# Fitting a minibinder to a helical domain from Escherichia coli

A binder for this site had to solve two chemical problems at once: covering a strip of leucines and isoleucines, and accommodating the lysines, arginine and glutamates along its edges. Nonpolar groups gain from leaving water, whereas charged groups pay for it unless they find a partner.

The target was a TcdB toxin N-terminal helical domain-containing protein from Escherichia coli, possibly just one domain of it.

Target sequence: MSPKDKKLIKILKDEIRTYISLPEKNSRKGIESLKNQASILEKLRADVSPVVQDNISEIISSLHSEYKSLKVEIDKKFM

The starting 94-residue minibinder: SRRRLARLKRRTKRRFRRIIRRVRRKRRARGLPPVRVELFSPISPVGQIILLVIQLGRLIFNEGAEDVQEEFGEEVQEFLEEVLDELEEILEED

Predicted starting complex, target first:
Amino acid sequence: MSPKDKKLIKILKDEIRTYISLPEKNSRKGIESLKNQASILEKLRADVSPVVQDNISEIISSLHSEYKSLKVEIDKKFM
Amino acid sequence: SRRRLARLKRRTKRRFRRIIRRVRRKRRARGLPPVRVELFSPISPVGQIILLVIQLGRLIFNEGAEDVQEEFGEEVQEFLEEVLDELEEILEED
């Protein structure tokens, strides 16, 4: 496993821990955390097999959908 | 470090399966639809661990999972933190 992948996994670990610990996931920090997790997964996806790529791509799509939904809810709050 | 990774993957997978069974049982008892979980595919031990962590985190901590989060959230958070900490420890052995 590459040194780049090891660093990405450490960053992903920290980002997941941050997200779980947020007092409110429906927040701008929650959106940022989900976007960061998706970004890290995109980089890790490049280094795995085609079968794993499909699984990771589904998770990335779910993260994108989720933070888009959160953004809509937060934008409503600040009307 | 490969043997340690394989052991962590197996333990993570075993505990993941136990948690998923309990979540499915609770949801069935409440008349809720079963949760969909991505099954394992041929990937590296590190990749499998990461995939399991992300799937379980999304299952428990996503919007719309409040019932599951209330019952299993603390246990799942502790499990995920233990797995991620051990994974980081193994990777630092390089």

All structures and effects described here came from computational prediction, and none was measured. Each variant was compared with the parent sequence, meaning the best design up to that point.

## Helix 2 and the nonpolar strip

The first variant, L51H, was predicted to bind more weakly. The binder's Leu51 had rested against target Ile59, and with histidine there the complex could no longer be modelled with confidence. A polar, flat ring was probably a poor partner for this aliphatic surface.

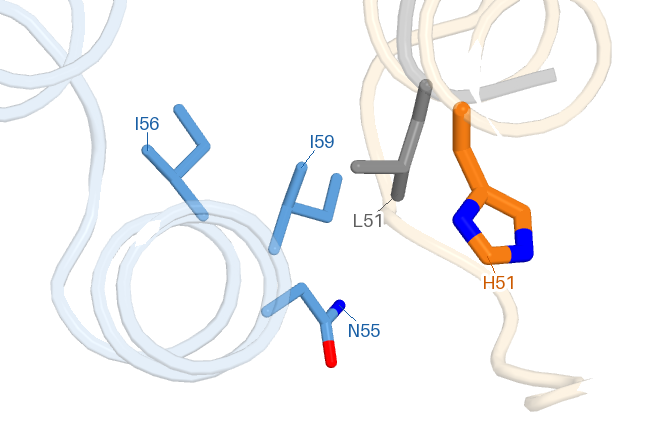
L51H near target Asn55, Ile56 and Ile59, with the old side chain gray, the new one orange and target residues blue. Dashes in these pictures mark polar contacts in a single prediction; the text goes by what most predictions agree on, which may be fewer bonds.

For I50V, the predicted effect was negative. Binder Ile50 had touched target Leu12, while the valine variant had no reliable placement. Valine is only one carbon smaller, which suggested that the reach of this side chain mattered.

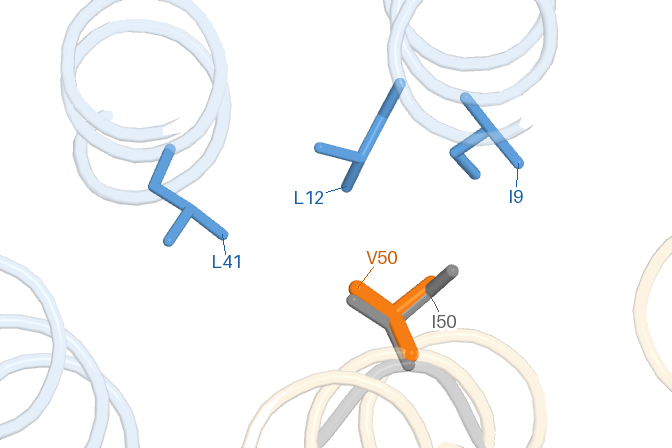
I50V overlaid on the parent's pose, with target Ile9, Leu12 and Leu41.

## Helix 3 and the target's basic face

Together, L87R and L91P were predicted to weaken binding. Binder Leu87 had made no consistent contact, but Leu91 had covered target Met1, Lys6 and Ile9, and the variant's position on the target was uncertain. Proline disrupts helices, and arginine added positive charge near a basic surface, so either mutation could have been responsible.

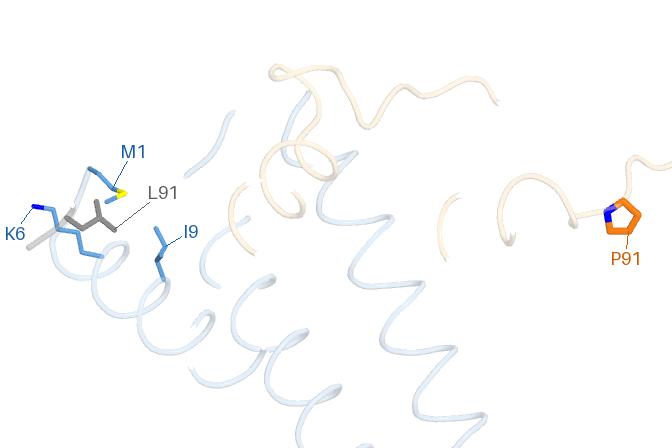
L91P overlaid on the parent's pose, with target Met1, Lys6 and Ile9.

The L84M variant was predicted to bind more weakly. Binder Leu84 had lain against target Lys13, whose hydrocarbon stem offers a nonpolar surface. Methionine gave no trustworthy arrangement, perhaps because its flexible, unbranched chain fitted less well than leucine.

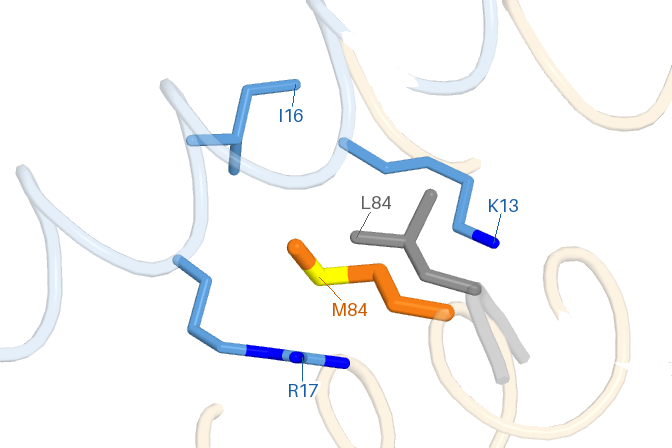
L84M beside target Lys13, Ile16 and Arg17.

Combining N62Y with L84E had a negative predicted effect. Binder Asn62 had met target Glu66, and Leu84 had met target Lys13, but the variant could not be placed confidently. Glutamate might in principle have paired with that lysine, though its effect could not be separated from the tyrosine's.

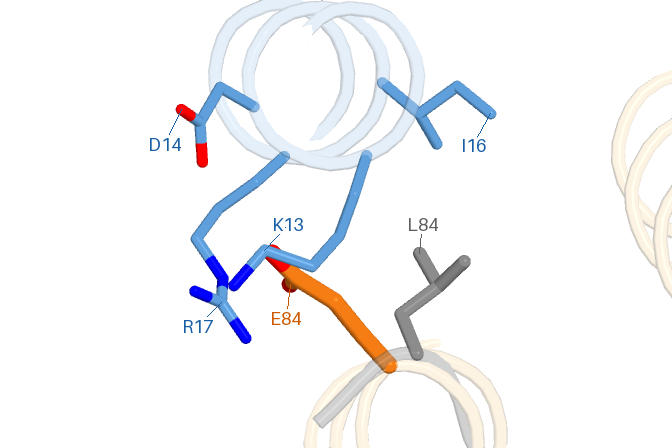
L84E overlaid on the parent's pose, with target Lys13, Asp14, Ile16 and Arg17.

E88W was predicted to weaken binding. Binder Glu88 had formed salt bridges with target Lys10 and Lys13, and tryptophan left the binding geometry unresolved. The mutation both removed a charge and added a bulky ring, which may have been hard to accommodate between the lysines.

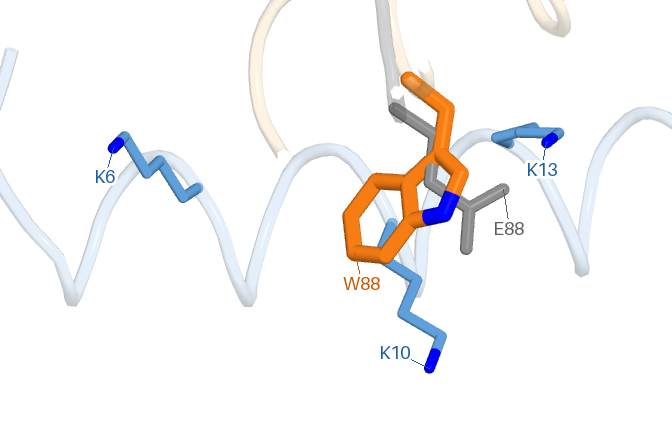
E88W among target Lys6, Lys10 and Lys13.

## The edges of the site

The variant carrying E38K and G57R was predicted to bind more tightly. Binder Glu38 had sat close to the like charge of target Glu58, whereas Lys38 formed a salt bridge with it. Binder Gly57 had offered no lasting contact, while Arg57 reached target Tyr19 and Ile20 and paired with Glu66.

Nearby, binder Arg58 gave up its own salt bridge to target Glu66, and binder Asn62 gained a hydrogen bond to that glutamate. Better charge matching and added surface were both plausible causes, so neither mutation could take sole credit. Both were carried into the new parent sequence.

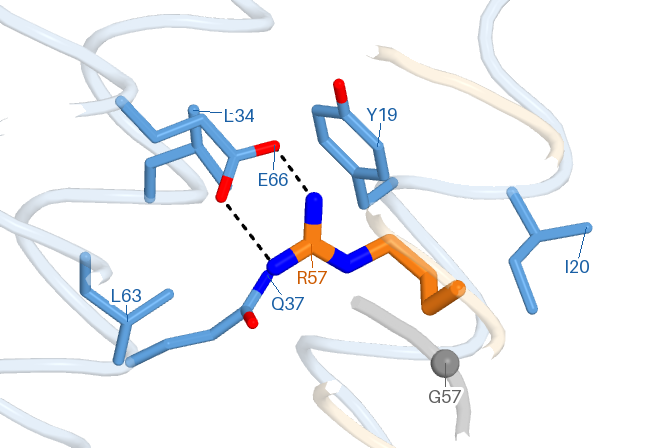
G57R with target Tyr19, Ile20, Leu34, Gln37, Leu63 and Glu66.

With E92I, predicted binding became weaker. Binder Glu92 had only grazed target Lys10 in this parent, and isoleucine found no regular partner. Binder Glu81 and Leu91 even gained contacts, so the contacts did not explain the result.

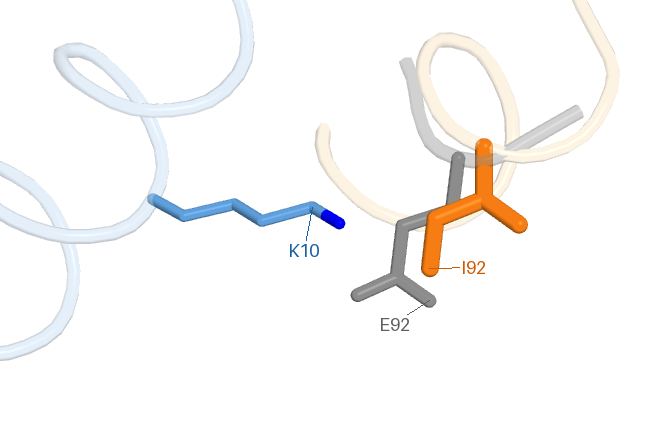
E92I near target Lys10.

The predicted effect of F61L was negative. The ring of binder Phe61 had leaned on target Ile20 and Lys25, and leucine maintained neither contact. The smaller side chain apparently could not span the gap.

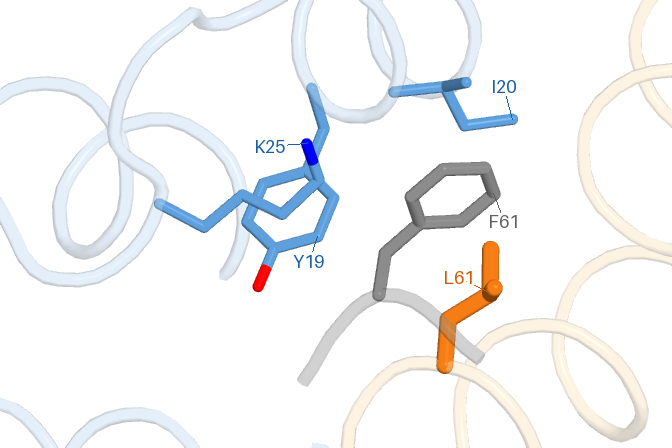
F61L with target Tyr19, Ile20 and Lys25.

## Around the target's Val52 and first helix

G47I was predicted to bind much more tightly. Binder Gly47, lacking a side chain, had made no stable contact, whereas isoleucine settled against target Val52 and Ile56. Binder Phe40, Leu51 and Ile54 also gained nonpolar contacts, although Ile43, Arg58 and Phe61 gave some interactions up. The isoleucine probably filled a hydrophobic gap, and replacing glycine may also have steadied helix 2. This variant became the parent sequence.

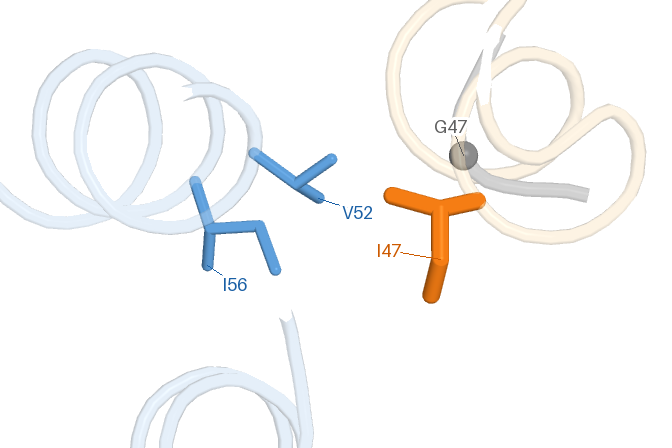
G47I beside target Val52 and Ile56.

E88V was predicted to strengthen binding greatly. In this parent, binder Glu88 had touched target Lys10 and formed a salt bridge with Lys13. Valine lay against both lysines without any charge pairing. Exposed salt bridges often yield little because both partners must shed water, and a compact nonpolar group may have suited the lysine stems better. That reading made bulk the likelier problem with tryptophan, although it had been tried in an earlier parent. Val88 was carried forward.

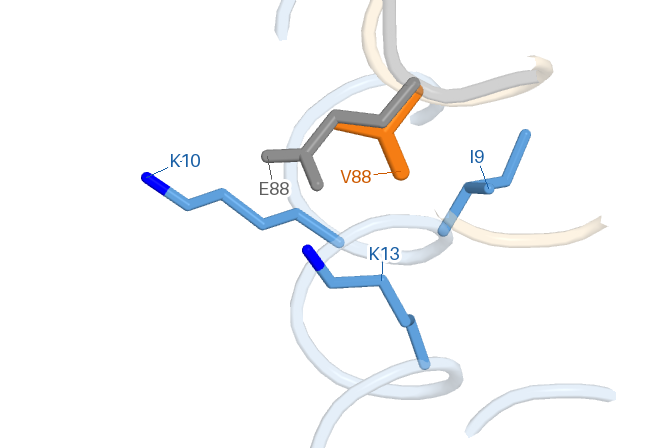
E88V with target Ile9, Lys10 and Lys13.

The I47M variant was predicted to bind more weakly. Methionine exchanged the isoleucine's contacts with target Val52 and Ile56 for Leu44 and Val48. Neighbouring contacts shifted too, with binder Ile50 losing target Leu12 and binder Ile54 losing target Leu41. Hydrophobicity alone seemed insufficient here, and the shorter, branched shape probably fitted better.

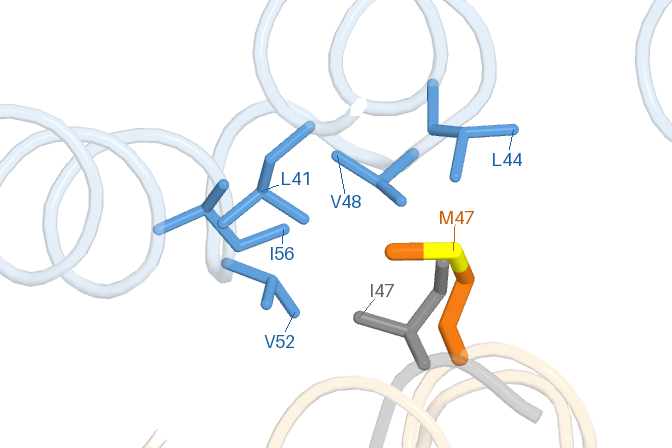
I47M among target Leu41, Leu44, Val48, Val52 and Ile56.

I43L left predicted binding essentially unchanged, and the parent sequence was kept. Both side chains touched target Val52, suggesting that this binder loop position tolerated different branching.

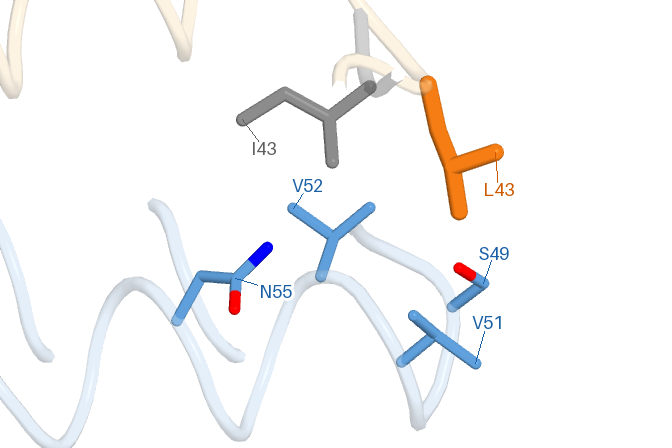
I43L near target Ser49, Val51, Val52 and Asn55.

For L91D, the predicted effect was negative. Binder Leu91 had contacted target Met1, Lys6 and Ile9, with a backbone hydrogen bond to Lys6, but aspartate retained only Met1. Binder Ile54, Arg57 and Leu84 lost contacts as well. Despite the nearby lysine, this position appeared to need nonpolar coverage more than a negative charge.

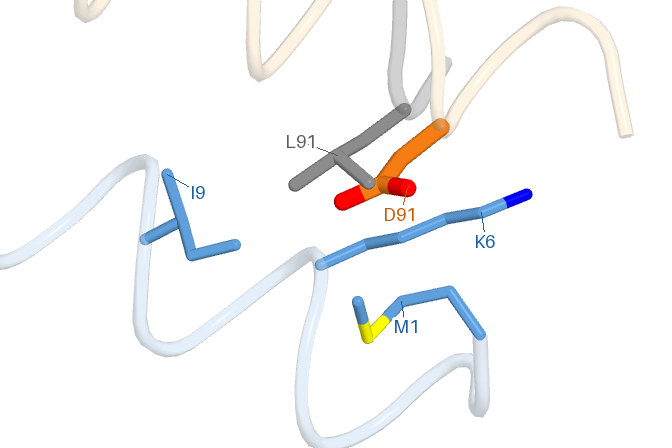
L91D with target Met1, Lys6 and Ile9.

## Helix 2 and its flanking loops

Pairing E63D with E92A made no appreciable predicted difference, and neither was retained. Binder Asp63 touched target Asn26 and Leu70 just as glutamate had, while Ala92 dropped a marginal contact with target Lys10. Unless the effects cancelled, losing the charge at position 92 was an unlikely explanation for the earlier E92I result.

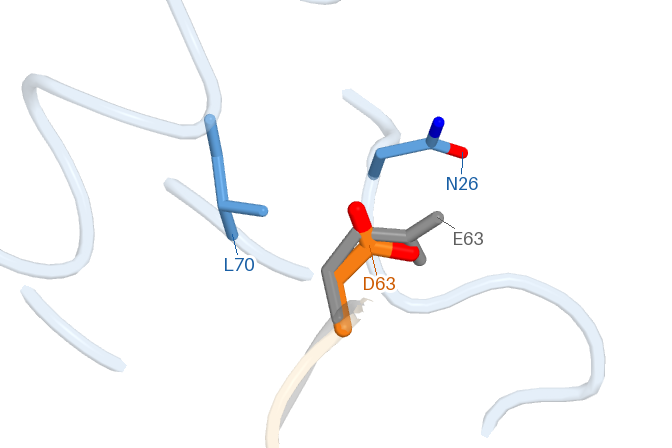
E63D beside target Asn26 and Leu70.

F40L was predicted to weaken binding. Binder Phe40 had spanned target Asn55 and Ile59, whereas leucine reached only Asn55. The ring probably mattered because it extended from the loop to the nonpolar strip.

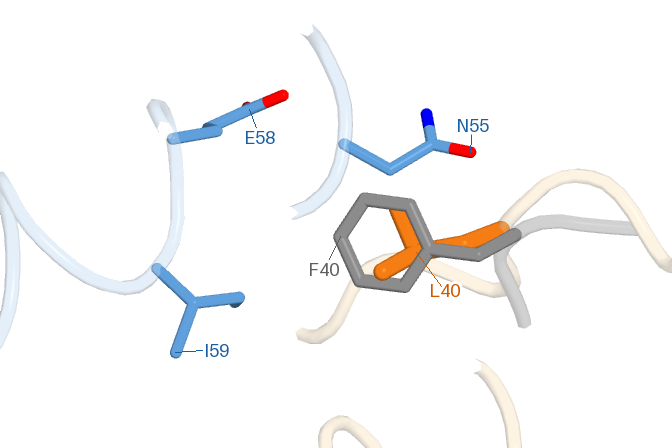
F40L with target Asn55, Glu58 and Ile59.

The E63R variant was predicted to bind about as tightly as the parent sequence, which stayed in place. Arginine kept the contact with target Leu70, lost Asn26 and formed a salt bridge with Glu73. That new pair brought no net benefit, perhaps because it lay at the water-exposed edge.

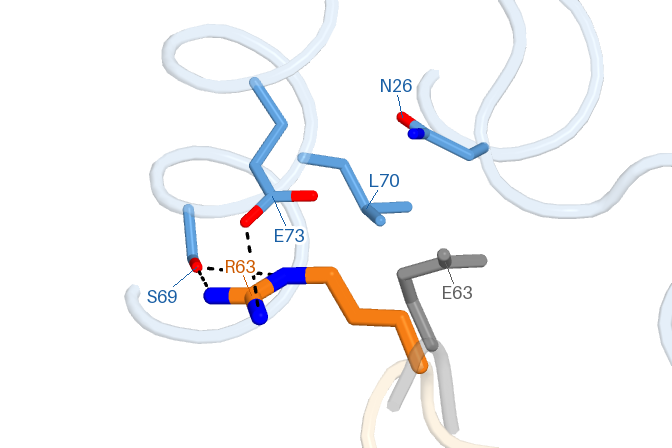
E63R with target Asn26, Ser69, Leu70 and Glu73.

For I54L, the predicted effect was neutral, and the mutation was not kept. Leucine preserved the binder's contacts with target Leu41 and Ile59 while trading Leu63 for Ile16. One nonpolar contact apparently compensated for another.

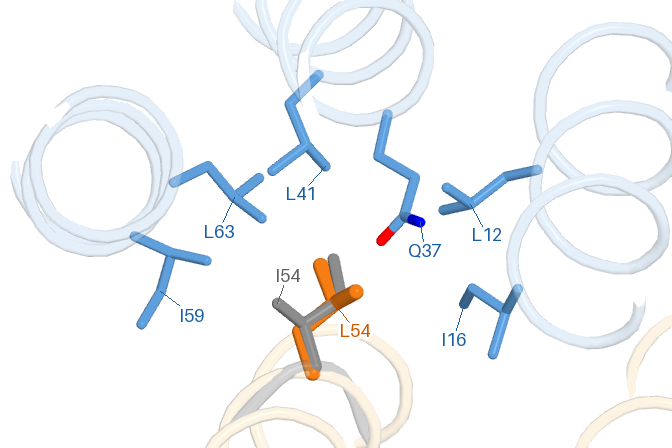
I54L among target Leu12, Ile16, Gln37, Leu41, Ile59 and Leu63.

R57V barely altered predicted binding, so arginine stayed. Binder Arg57 had touched target Tyr19 and Ile20, hydrogen-bonded to Gln37 and paired with Glu66, while valine kept only Tyr19. Binder Arg58, however, regained its salt bridge with target Glu66, which may have offset the loss. Arginine at position 57 thus appeared dispensable, though the comparison did not reveal what replacing glycine had contributed.

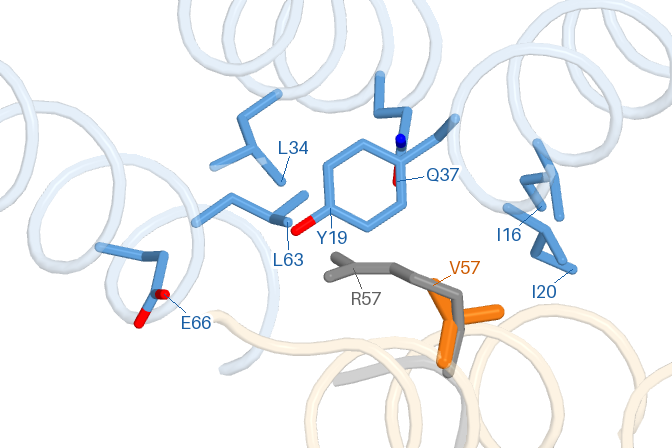
R57V with target Ile16, Tyr19, Ile20, Leu34, Gln37, Leu63 and Glu66.

## The interface as a whole

The best design carried E38K, G47I, G57R and E88V. It was predicted to bind much more tightly than the starting design, with a confidently modelled interface.

Final sequence: SRRRLARLKRRTKRRFRRIIRRVRRKRRARGLPPVRVKLFSPISPVIQIILLVIQLRRLIFNEGAEDVQEEFGEEVQEFLEEVLDELVEILEED

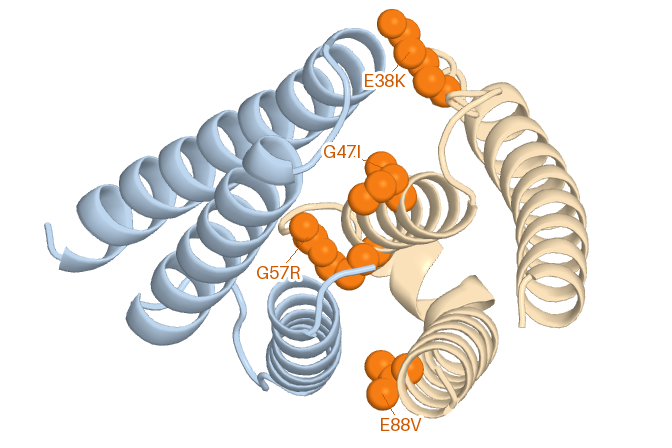
The final complex, with the target pale blue, the binder pale orange and side chains that differ from the start as orange spheres.

The predictions favored a closely fitted aliphatic centre on binder helix 2: Ile47 against target Val52 and Ile56, Ile50 against Leu12, Leu51 against Ile59, and isoleucine or leucine at position 54. On either side, they preferred phenylalanine to leucine at binder positions 40 and 61, reaching target Ile59 and Ile20 respectively.

Along the target's basic helix, they favored binder Leu84, Val88 and Leu91, which covered lysine stems and neighbouring nonpolar residues. Binder Lys38 opposite target Glu58 and Arg57 opposite Glu66 were supported only as a pair, and positions 43, 57 and 63 tolerated the alternatives tried.

The predictions argued against methionine at binder positions 47 and 84, a shorter side chain at 50, histidine at 51, tryptophan at 88, aspartate at 91 and, for unclear reasons, isoleucine at 92. Overall, they rewarded nonpolar side chains of fitting size and shape more consistently than additional salt bridges.